# Reading a Pilin Surface: Side Chains for a Nanobody Interface

The target is the major pilin of a type 4 pilus from Serratia marcescens, perhaps one domain of it; such pilins assemble into thin filaments on the bacterial surface. The site poses a mixed chemical problem. Helices offer a greasy patch built from Val14, Pro18, Ala50, Ala53 and Ile57, while charged Lys19, Arg36 and Asp60 lie around it and a glycine-rich loop runs alongside. A binder has to bury oil without stranding charge.

Nothing here is measured in a laboratory: the structures, and every call of stronger or weaker, are computed. Each mutant is compared with the template, the best design so far. Residues are numbered sequentially along each chain, not by an antibody scheme.

Target sequence: MMEAFISGFENVSVDACPKFVSQAGASFFKIVVGSREVKNTEANQDLDMATLANACISNDDGYGGRPITVYFYDK

Starting nanobody, the first template: QVQLQESGGGLVQAGGSLRLSCAASGRTSGIESMAWFRQTPGKEREFVAAISLSGGRTLYADSVKGRLTISRGNAKNTVSLQMNVLKPDDTAVYYCAADERLKNNDTLYWGQGTQVTVSS

The two are predicted to dock like this:
Amino acid sequence: MMEAFISGFENVSVDACPKFVSQAGASFFKIVVGSREVKNTEANQDLDMATLANACISNDDGYGGRPITVYFYDK
Amino acid sequence: QVQLQESGGGLVQAGGSLRLSCAASGRTSGIESMAWFRQTPGKEREFVAAISLSGGRTLYADSVKGRLTISRGNAKNTVSLQMNVLKPDDTAVYYCAADERLKNNDTLYWGQGTQVTVSS
Repeated sequence: MMEAFISGFENVSVDACPKFVSQAGASFFKIVVGSREVKNTEANQDLDMATLANACISNDDGYGGRPITVYFYDK
Repeated sequence: QVQLQESGGGLVQAGGSLRLSCAASGRTSGIESMAWFRQTPGKEREFVAAISLSGGRTLYADSVKGRLTISRGNAKNTVSLQMNVLKPDDTAVYYCAADERLKNNDTLYWGQGTQVTVSS
């Protein structure tokens, strides 16, 4: 069974999140934003901008938002 | 089950303004964010703006920055989209969406849409 290589990026801002994920994540088979899986080609889930936008915004705590961690998975 | 009702669409001249509203009803306790999307015939549904209901943080598509403003409405689980300096290219069906986070699932609810038509 092939191991996945995981790249983690901490402290992604809410404003940067959708652009960073859509631009940097094109070659990865799976992407997790916070606790939400926004892409997984093994589950036939392509990156969807509606899902991504909501994942990026959903960690707001009312005081400028929580830092967002994005995980990219590569084979 | 969550129901979303959009209102405020219509016909407006270029350069004009409209204010859209969306109200969520039903089992709304799990809704964390609400958003606006739009779709023109022959194109994919396009993200417009999103807002967190708890903190009010907003996110905008580059194509609408500075012209469209999303805000939380006066009533609970209500959002509005103030649309200024409208262009013919803004003509679309505008859909409200609500994100419910239960058991780490991405569940999106969609409204039926409201037509915005901008004449030149």

## CDR2 and the far side of CDR3

Problem: The model finds no dependable placement for the template on the target, so no contact can be assigned to Leu59 in the binder's CDR2. What does L59V do, trimming one greasy side chain to a smaller one?

Solution: The mutant is expected to be a weaker binder, and the template stays. There is still no reliable pose, so contacts cannot explain the drop.

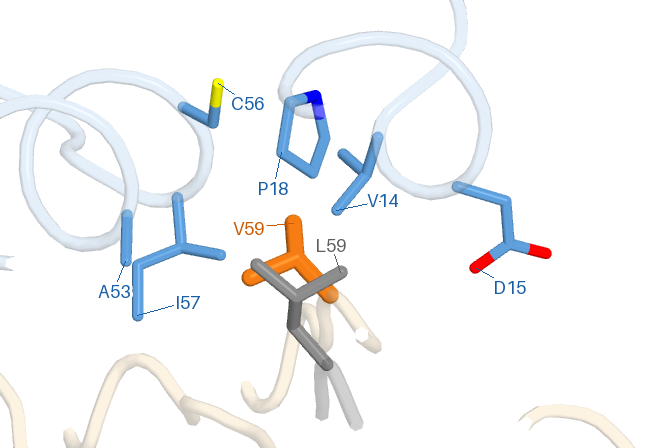
L59V in CDR2, with the old side chain in gray, the new one in orange and target residues, including Val14, Pro18 and Ile57, in blue. In every panel, a dashed line is a polar contact in that particular model; only those that persist from model to model count as bonds in the text.

Problem: Gly55 and Gly56 sit side by side in CDR2, again without assignable contacts. G55N adds a polar side chain and G56A a methyl group. Does the pair matter?

Solution: Predicted binding is about the same, so neither swap is carried forward. Without a trustworthy pose, the reason stays open.

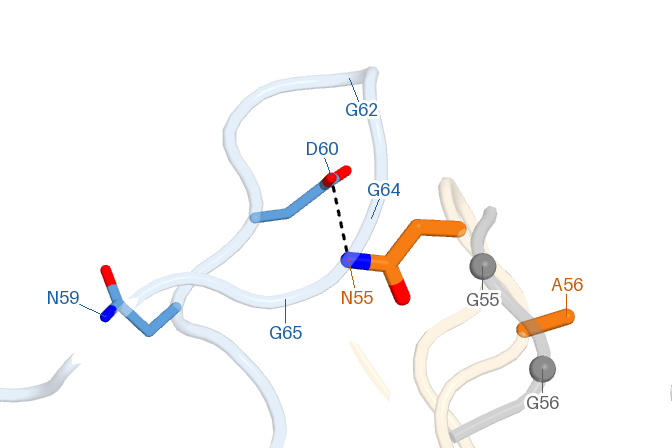
G55N and G56A in CDR2, near target residues Asn59, Asp60, Gly62, Gly64 and Gly65.

Problem: N104S exchanges one small polar residue for another in CDR3. The old Asn104 has no contact that can be assigned. Is the change felt?

Solution: Hardly; the mutant is expected to bind about as well as the template, which remains in place. The two side chains are alike in polarity, which may be why, though no firm pose backs this up.

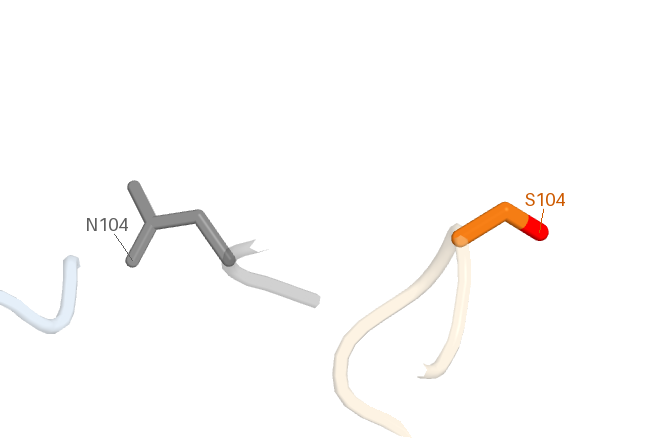
N104S in CDR3, with the old binder laid onto the new pose; no target residue is close enough to be drawn.

Problem: Now two loops change together. R57F replaces a positive charge in CDR2 with an aromatic ring, and L108K replaces a greasy residue in CDR3 with a positive charge. Neither old residue has a defined partner. What is the net effect?

Solution: Predicted binding is weaker, and the template is kept. The pose is still unsettled, and the pair cannot say which swap does the harm.

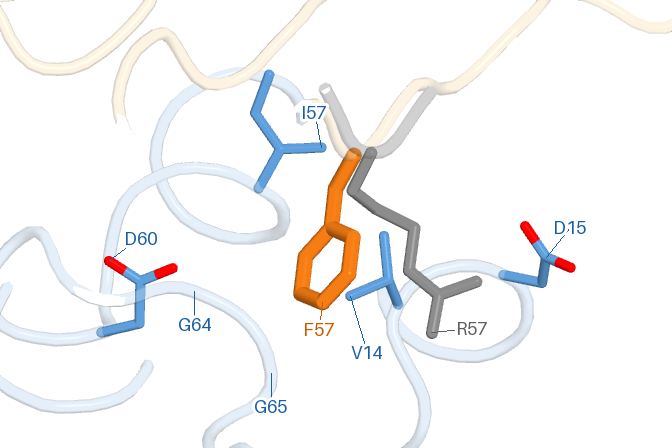
R57F in CDR2, near target residues Val14, Ile57, Asp60 and Gly64.

## CDR1 meets the base of CDR3

Problem: Ser33 in CDR1 is small and polar, with no contact yet established. S33I makes it bulky and greasy. Does this site reward the extra oil?

Solution: Not by this prediction: the mutant is expected to be a weaker binder and is set aside. No contacts are available to say why.

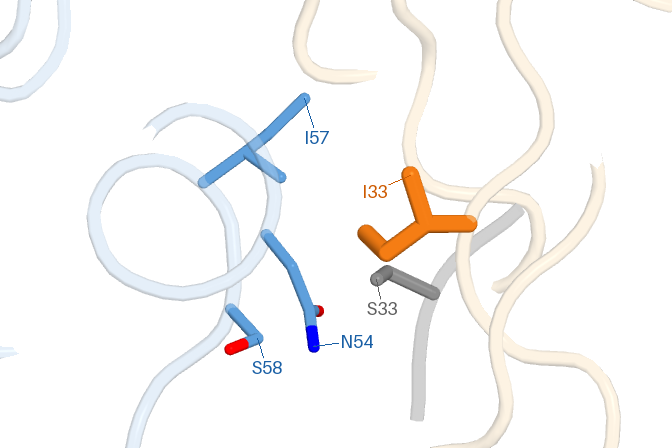
S33I in CDR1, near target residues Asn54, Ile57 and Ser58.

Problem: S33G goes the other way, removing the side chain altogether, and comes with D99E, which lengthens an acid at the start of CDR3. Neither old residue has an assigned contact. Is less bulk in one place and more reach in the other an improvement?

Solution: The template survives again, as predicted binding is weaker for the pair. The blame cannot be divided, and there is still no dependable pose to consult.

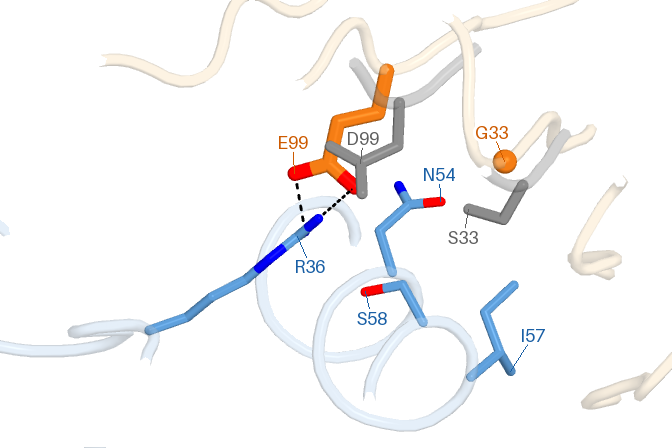
S33G and D99E, near target residues Arg36, Asn54, Ile57 and Ser58.

Problem: Keep position 99 but change its character. D99H replaces the acid, still without a known contact, with an aromatic ring that can also hydrogen-bond. What follows?

Solution: The mutant is expected to be a much stronger binder, and it becomes the new template. A confident pose appears, in which the His99 side chain hydrogen-bonds to the backbone of the target's Ala50 and rests against Ala50, Thr51 and Asn54. A ring that offers both surface and polarity probably suits this mixed patch better than a charged acid.

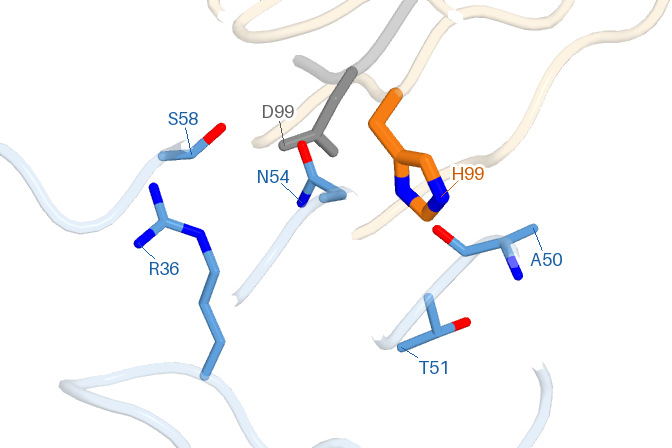
D99H in CDR3, near target residues Arg36, Ala50, Thr51 and Asn54.

Problem: With contacts now visible, is the ring itself needed? H99Q keeps a polar side chain but drops the aromatic one, giving up a residue that touches Ala50, Thr51 and Asn54. Alongside it, S52V makes a CDR2 serine that lies against the target's Ile57 greasier.

Solution: Predicted binding is much weaker, the confident pose disappears, and the template holds. Losing the ring is a plausible cause, but S52V changes at the same time and may share it.

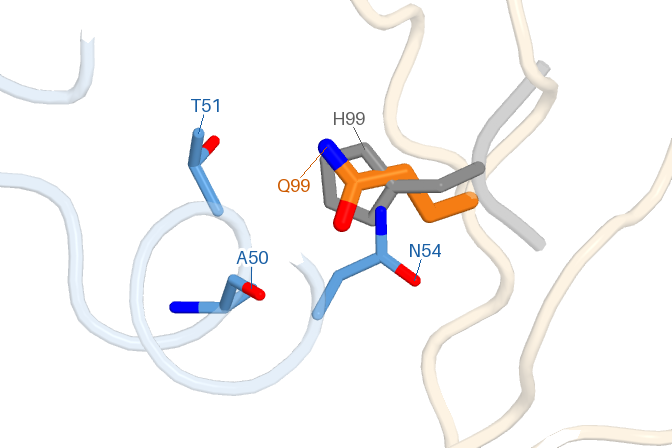
H99Q in CDR3, near target residues Ala50, Thr51 and Asn54.

Problem: In the template, Ser33 hydrogen-bonds to the target's Asn54 and touches Ile57. S33R puts a long, positively charged side chain there. Can the site take it?

Solution: The mutant is expected to be a far weaker binder, with no reliable pose left, so Ser33 stays. The likely reason is size and charge: a large cation is a poor replacement for a small residue next to Ile57.

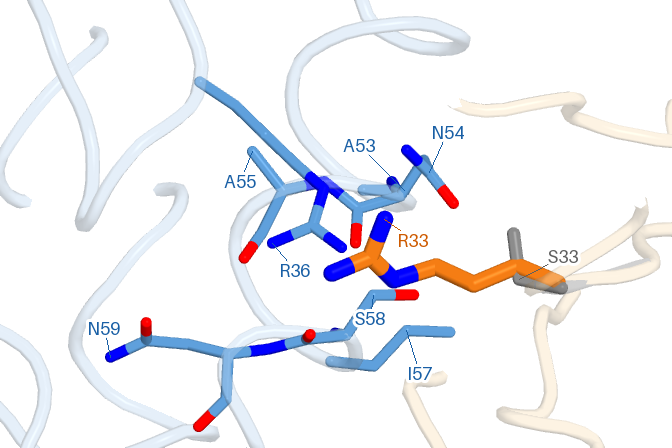
S33R in CDR1, with the mutant laid onto the earlier design's pose, near target residues Arg36, Asn54, Ile57 and Ser58.

## CDR3 and CDR2 across the helix

Problem: Leu108 in CDR3 leans on the target's Ala50. L108Y offers a larger, aromatic side chain with a hydroxyl. Does more surface mean more binding?

Solution: Predicted binding is weaker, and the template is unchanged. Yet Tyr108 reaches both Ala50 and Thr51 and hydrogen-bonds to Thr51, while His99 gains a hydrogen bond to Asn54. Elsewhere, the binder's Glu32 loses touch with Ser58 and Arg101 loses a hydrogen bond to Ser35. These losses may outweigh the gains, but the contacts alone do not settle it.

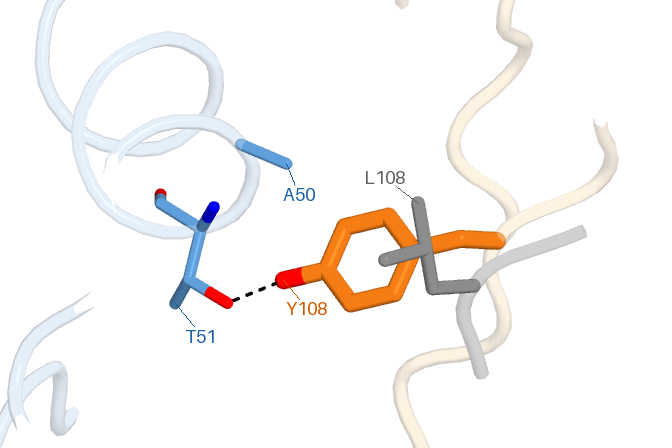
L108Y in CDR3, near target residues Ala50 and Thr51.

Problem: Two CDR2 swaps arrive together. The binder's Ala50 only grazes the target's Ala53 and Ile57, and A50Y makes it large. Leu59 nestles against Pro18, Ala53 and Ile57, and L59G strips its side chain away. What happens to the patch?

Solution: The mutant is expected to be a much weaker binder, its pose is no longer dependable, and neither swap is kept. Glycine has no side chain with which to cover the greasy patch, which may explain part of the loss; the share due to A50Y is unknown.

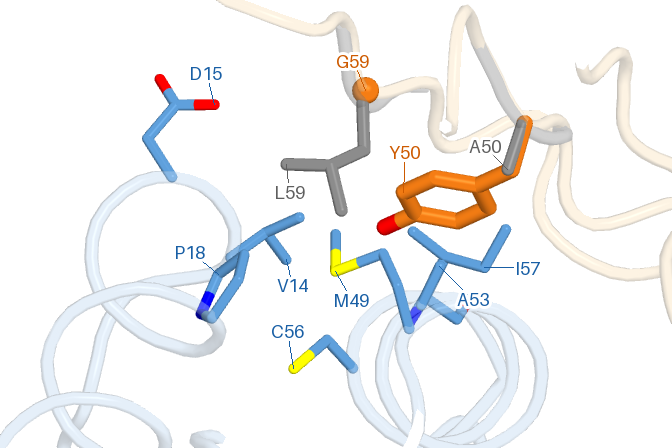
A50Y and L59G in CDR2, with the mutant laid onto the earlier design's pose, near target residues Pro18, Met49, Ala53 and Ile57.

Problem: H99K swaps the ring that touches Ala50, Thr51 and Asn54 for a flexible cation. R101K keeps the positive charge of Arg101, which hydrogen-bonds to Ser35 and lies against Arg36, a like charge. Can lysines do both jobs?

Solution: Predicted binding is far weaker and the settled pose is lost, so the template stands. Lysine lacks the aromatic surface of histidine, a likely factor, though the two swaps cannot be separated.

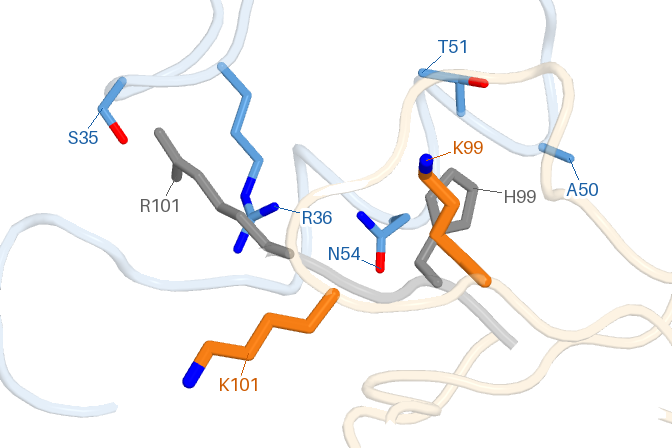
H99K and R101K in CDR3, near target residues Ser35, Arg36, Ala50, Thr51 and Asn54.

Problem: L59V returns, now on a template whose Leu59 visibly covers Pro18, Ala53 and Ile57. Is the smaller greasy side chain enough?

Solution: The mutant is expected to be a weaker binder, and Leu59 remains. Val59 still meets Pro18 and Ile57 and adds Val14 and Asp15, but it gives up Ala53. His99 gains a hydrogen bond to Asn54, while Arg101 loses one to Ser35. Valine's smaller greasy surface is the simplest explanation.

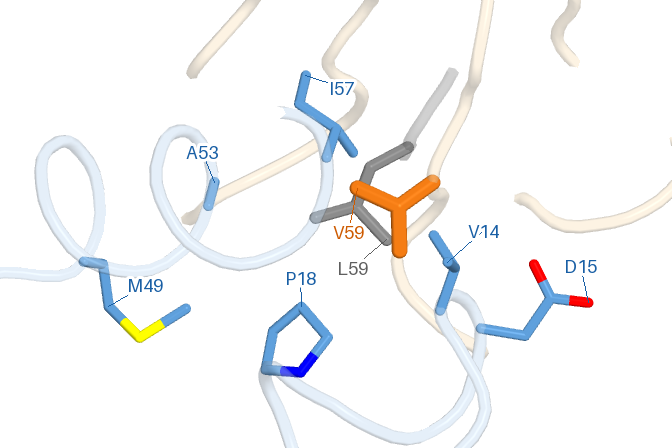
L59V in CDR2, near target residues Val14, Asp15, Pro18, Ala53 and Ile57.

## The edges of the paratope

Problem: Arg57 in CDR2 forms a salt bridge with the target's Asp60, hydrogen-bonds to the backbone of Ile57 and lies along both residues. R57V gives all the polar contacts up for a compact greasy side chain. Is that a bad bargain?

Solution: Predicted binding is stronger, and Val57 joins the template. It settles against Val14, Ile57 and Gly64. Greasy contact with Val14 and Ile57 probably makes up for the lost salt bridge.

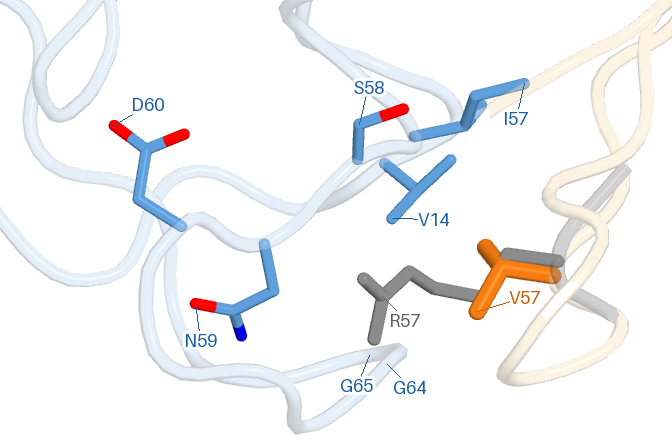
R57V in CDR2, near target residues Val14, Ile57, Asp60 and Gly64.

Problem: In CDR3, Arg101 hydrogen-bonds to Ser35 but also crowds the like-charged Arg36, and Leu108 touches Ala50. R101Y brings in a neutral ring; L108N brings in a small polar group. How does the pair fare?

Solution: The mutant is expected to be a stronger binder, and both swaps are carried forward. Tyr101 lies against Arg36, Asn108 hydrogen-bonds to Asp48 and Thr51, and the binder's Asp106 now touches Thr51, although Glu32 loses its contact with Asn54. Relief of the like-charge clash and the new polar bonds are both plausible reasons, and the pair does not show which counts more.

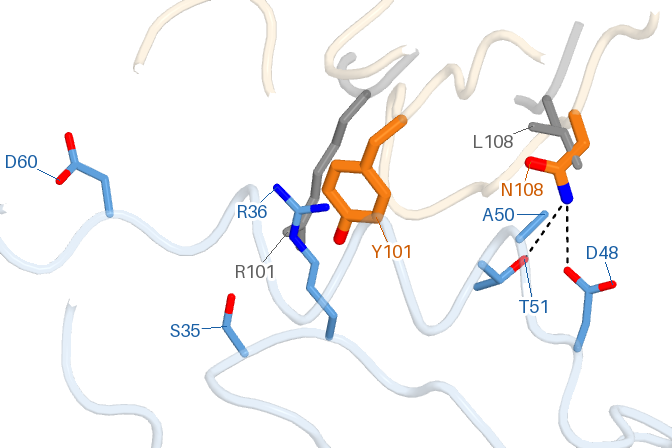
R101Y and L108N in CDR3, near target residues Arg36, Asp48, Ala50 and Thr51.

Problem: Ser54 in CDR2 has no steady contact with the target. S54K gives it a long, positively charged side chain. Does it find anything to hold?

Solution: Predicted binding is stronger, so Lys54 enters the template. It lies along Gly62 and Tyr63, and the nearby Ser52 gains a hydrogen bond to the backbone of Tyr63. The extra length is the likely benefit, since serine is too short to make lasting contact here.

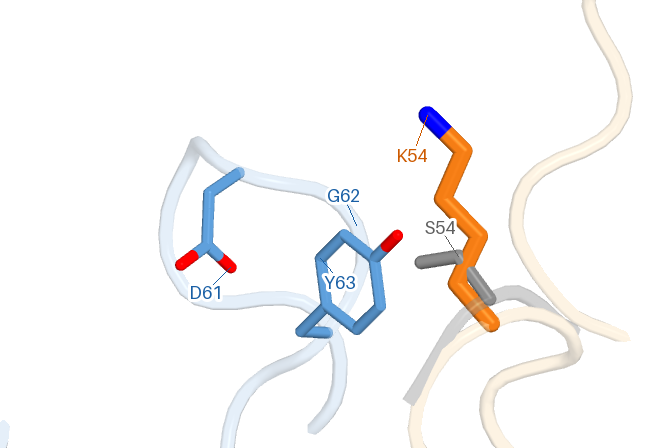
S54K in CDR2, near target residues Asp61, Gly62 and Tyr63.

## What this target wants from a binder

The last template is the best design overall. It carries S54K, R57V, D99H, R101Y and L108N, and is predicted to bind far more strongly than the start.

Final nanobody: QVQLQESGGGLVQAGGSLRLSCAASGRTSGIESMAWFRQTPGKEREFVAAISLKGGVTLYADSVKGRLTISRGNAKNTVSLQMNVLKPDDTAVYYCAAHEYLKNNDTNYWGQGTQVTVSS

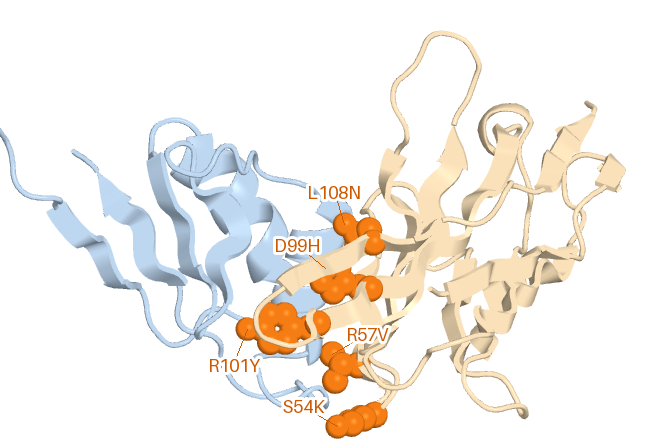
The whole final complex, with the target in pale blue, the binder in pale orange and the side chains that differ from the start as orange spheres.

The predictions favor a greasy CDR2 over the helical patch. Position 59 wants leucine, which covers Pro18, Ala53 and Ile57; valine is predicted to be weaker both times it is tried. Position 57 does well with valine against Val14 and Ile57, even at the cost of a salt bridge. Phenylalanine there is tried only alongside L108K, so it remains unjudged. Position 54 gains from a side chain long enough to reach Gly62 and Tyr63.

Position 99 favors histidine, which in the final model rests on Thr51 and Asn54. Glutamate, glutamine and lysine all fare worse, though each is tried with a second swap. Position 33 favors a small polar serine, bonded to Asn54; isoleucine and arginine are each predicted to be weaker on their own.

Near Arg36, avoid adding positive charge: a neutral ring at 101 and the acid Glu32, which forms a salt bridge with Arg36 in the final model, both fit that view. At 108, asparagine can bond to Asp48 and Thr51, but its benefit is not separated from that of Tyr101. All of this is what the predictions favor; whether the design binds is still unknown.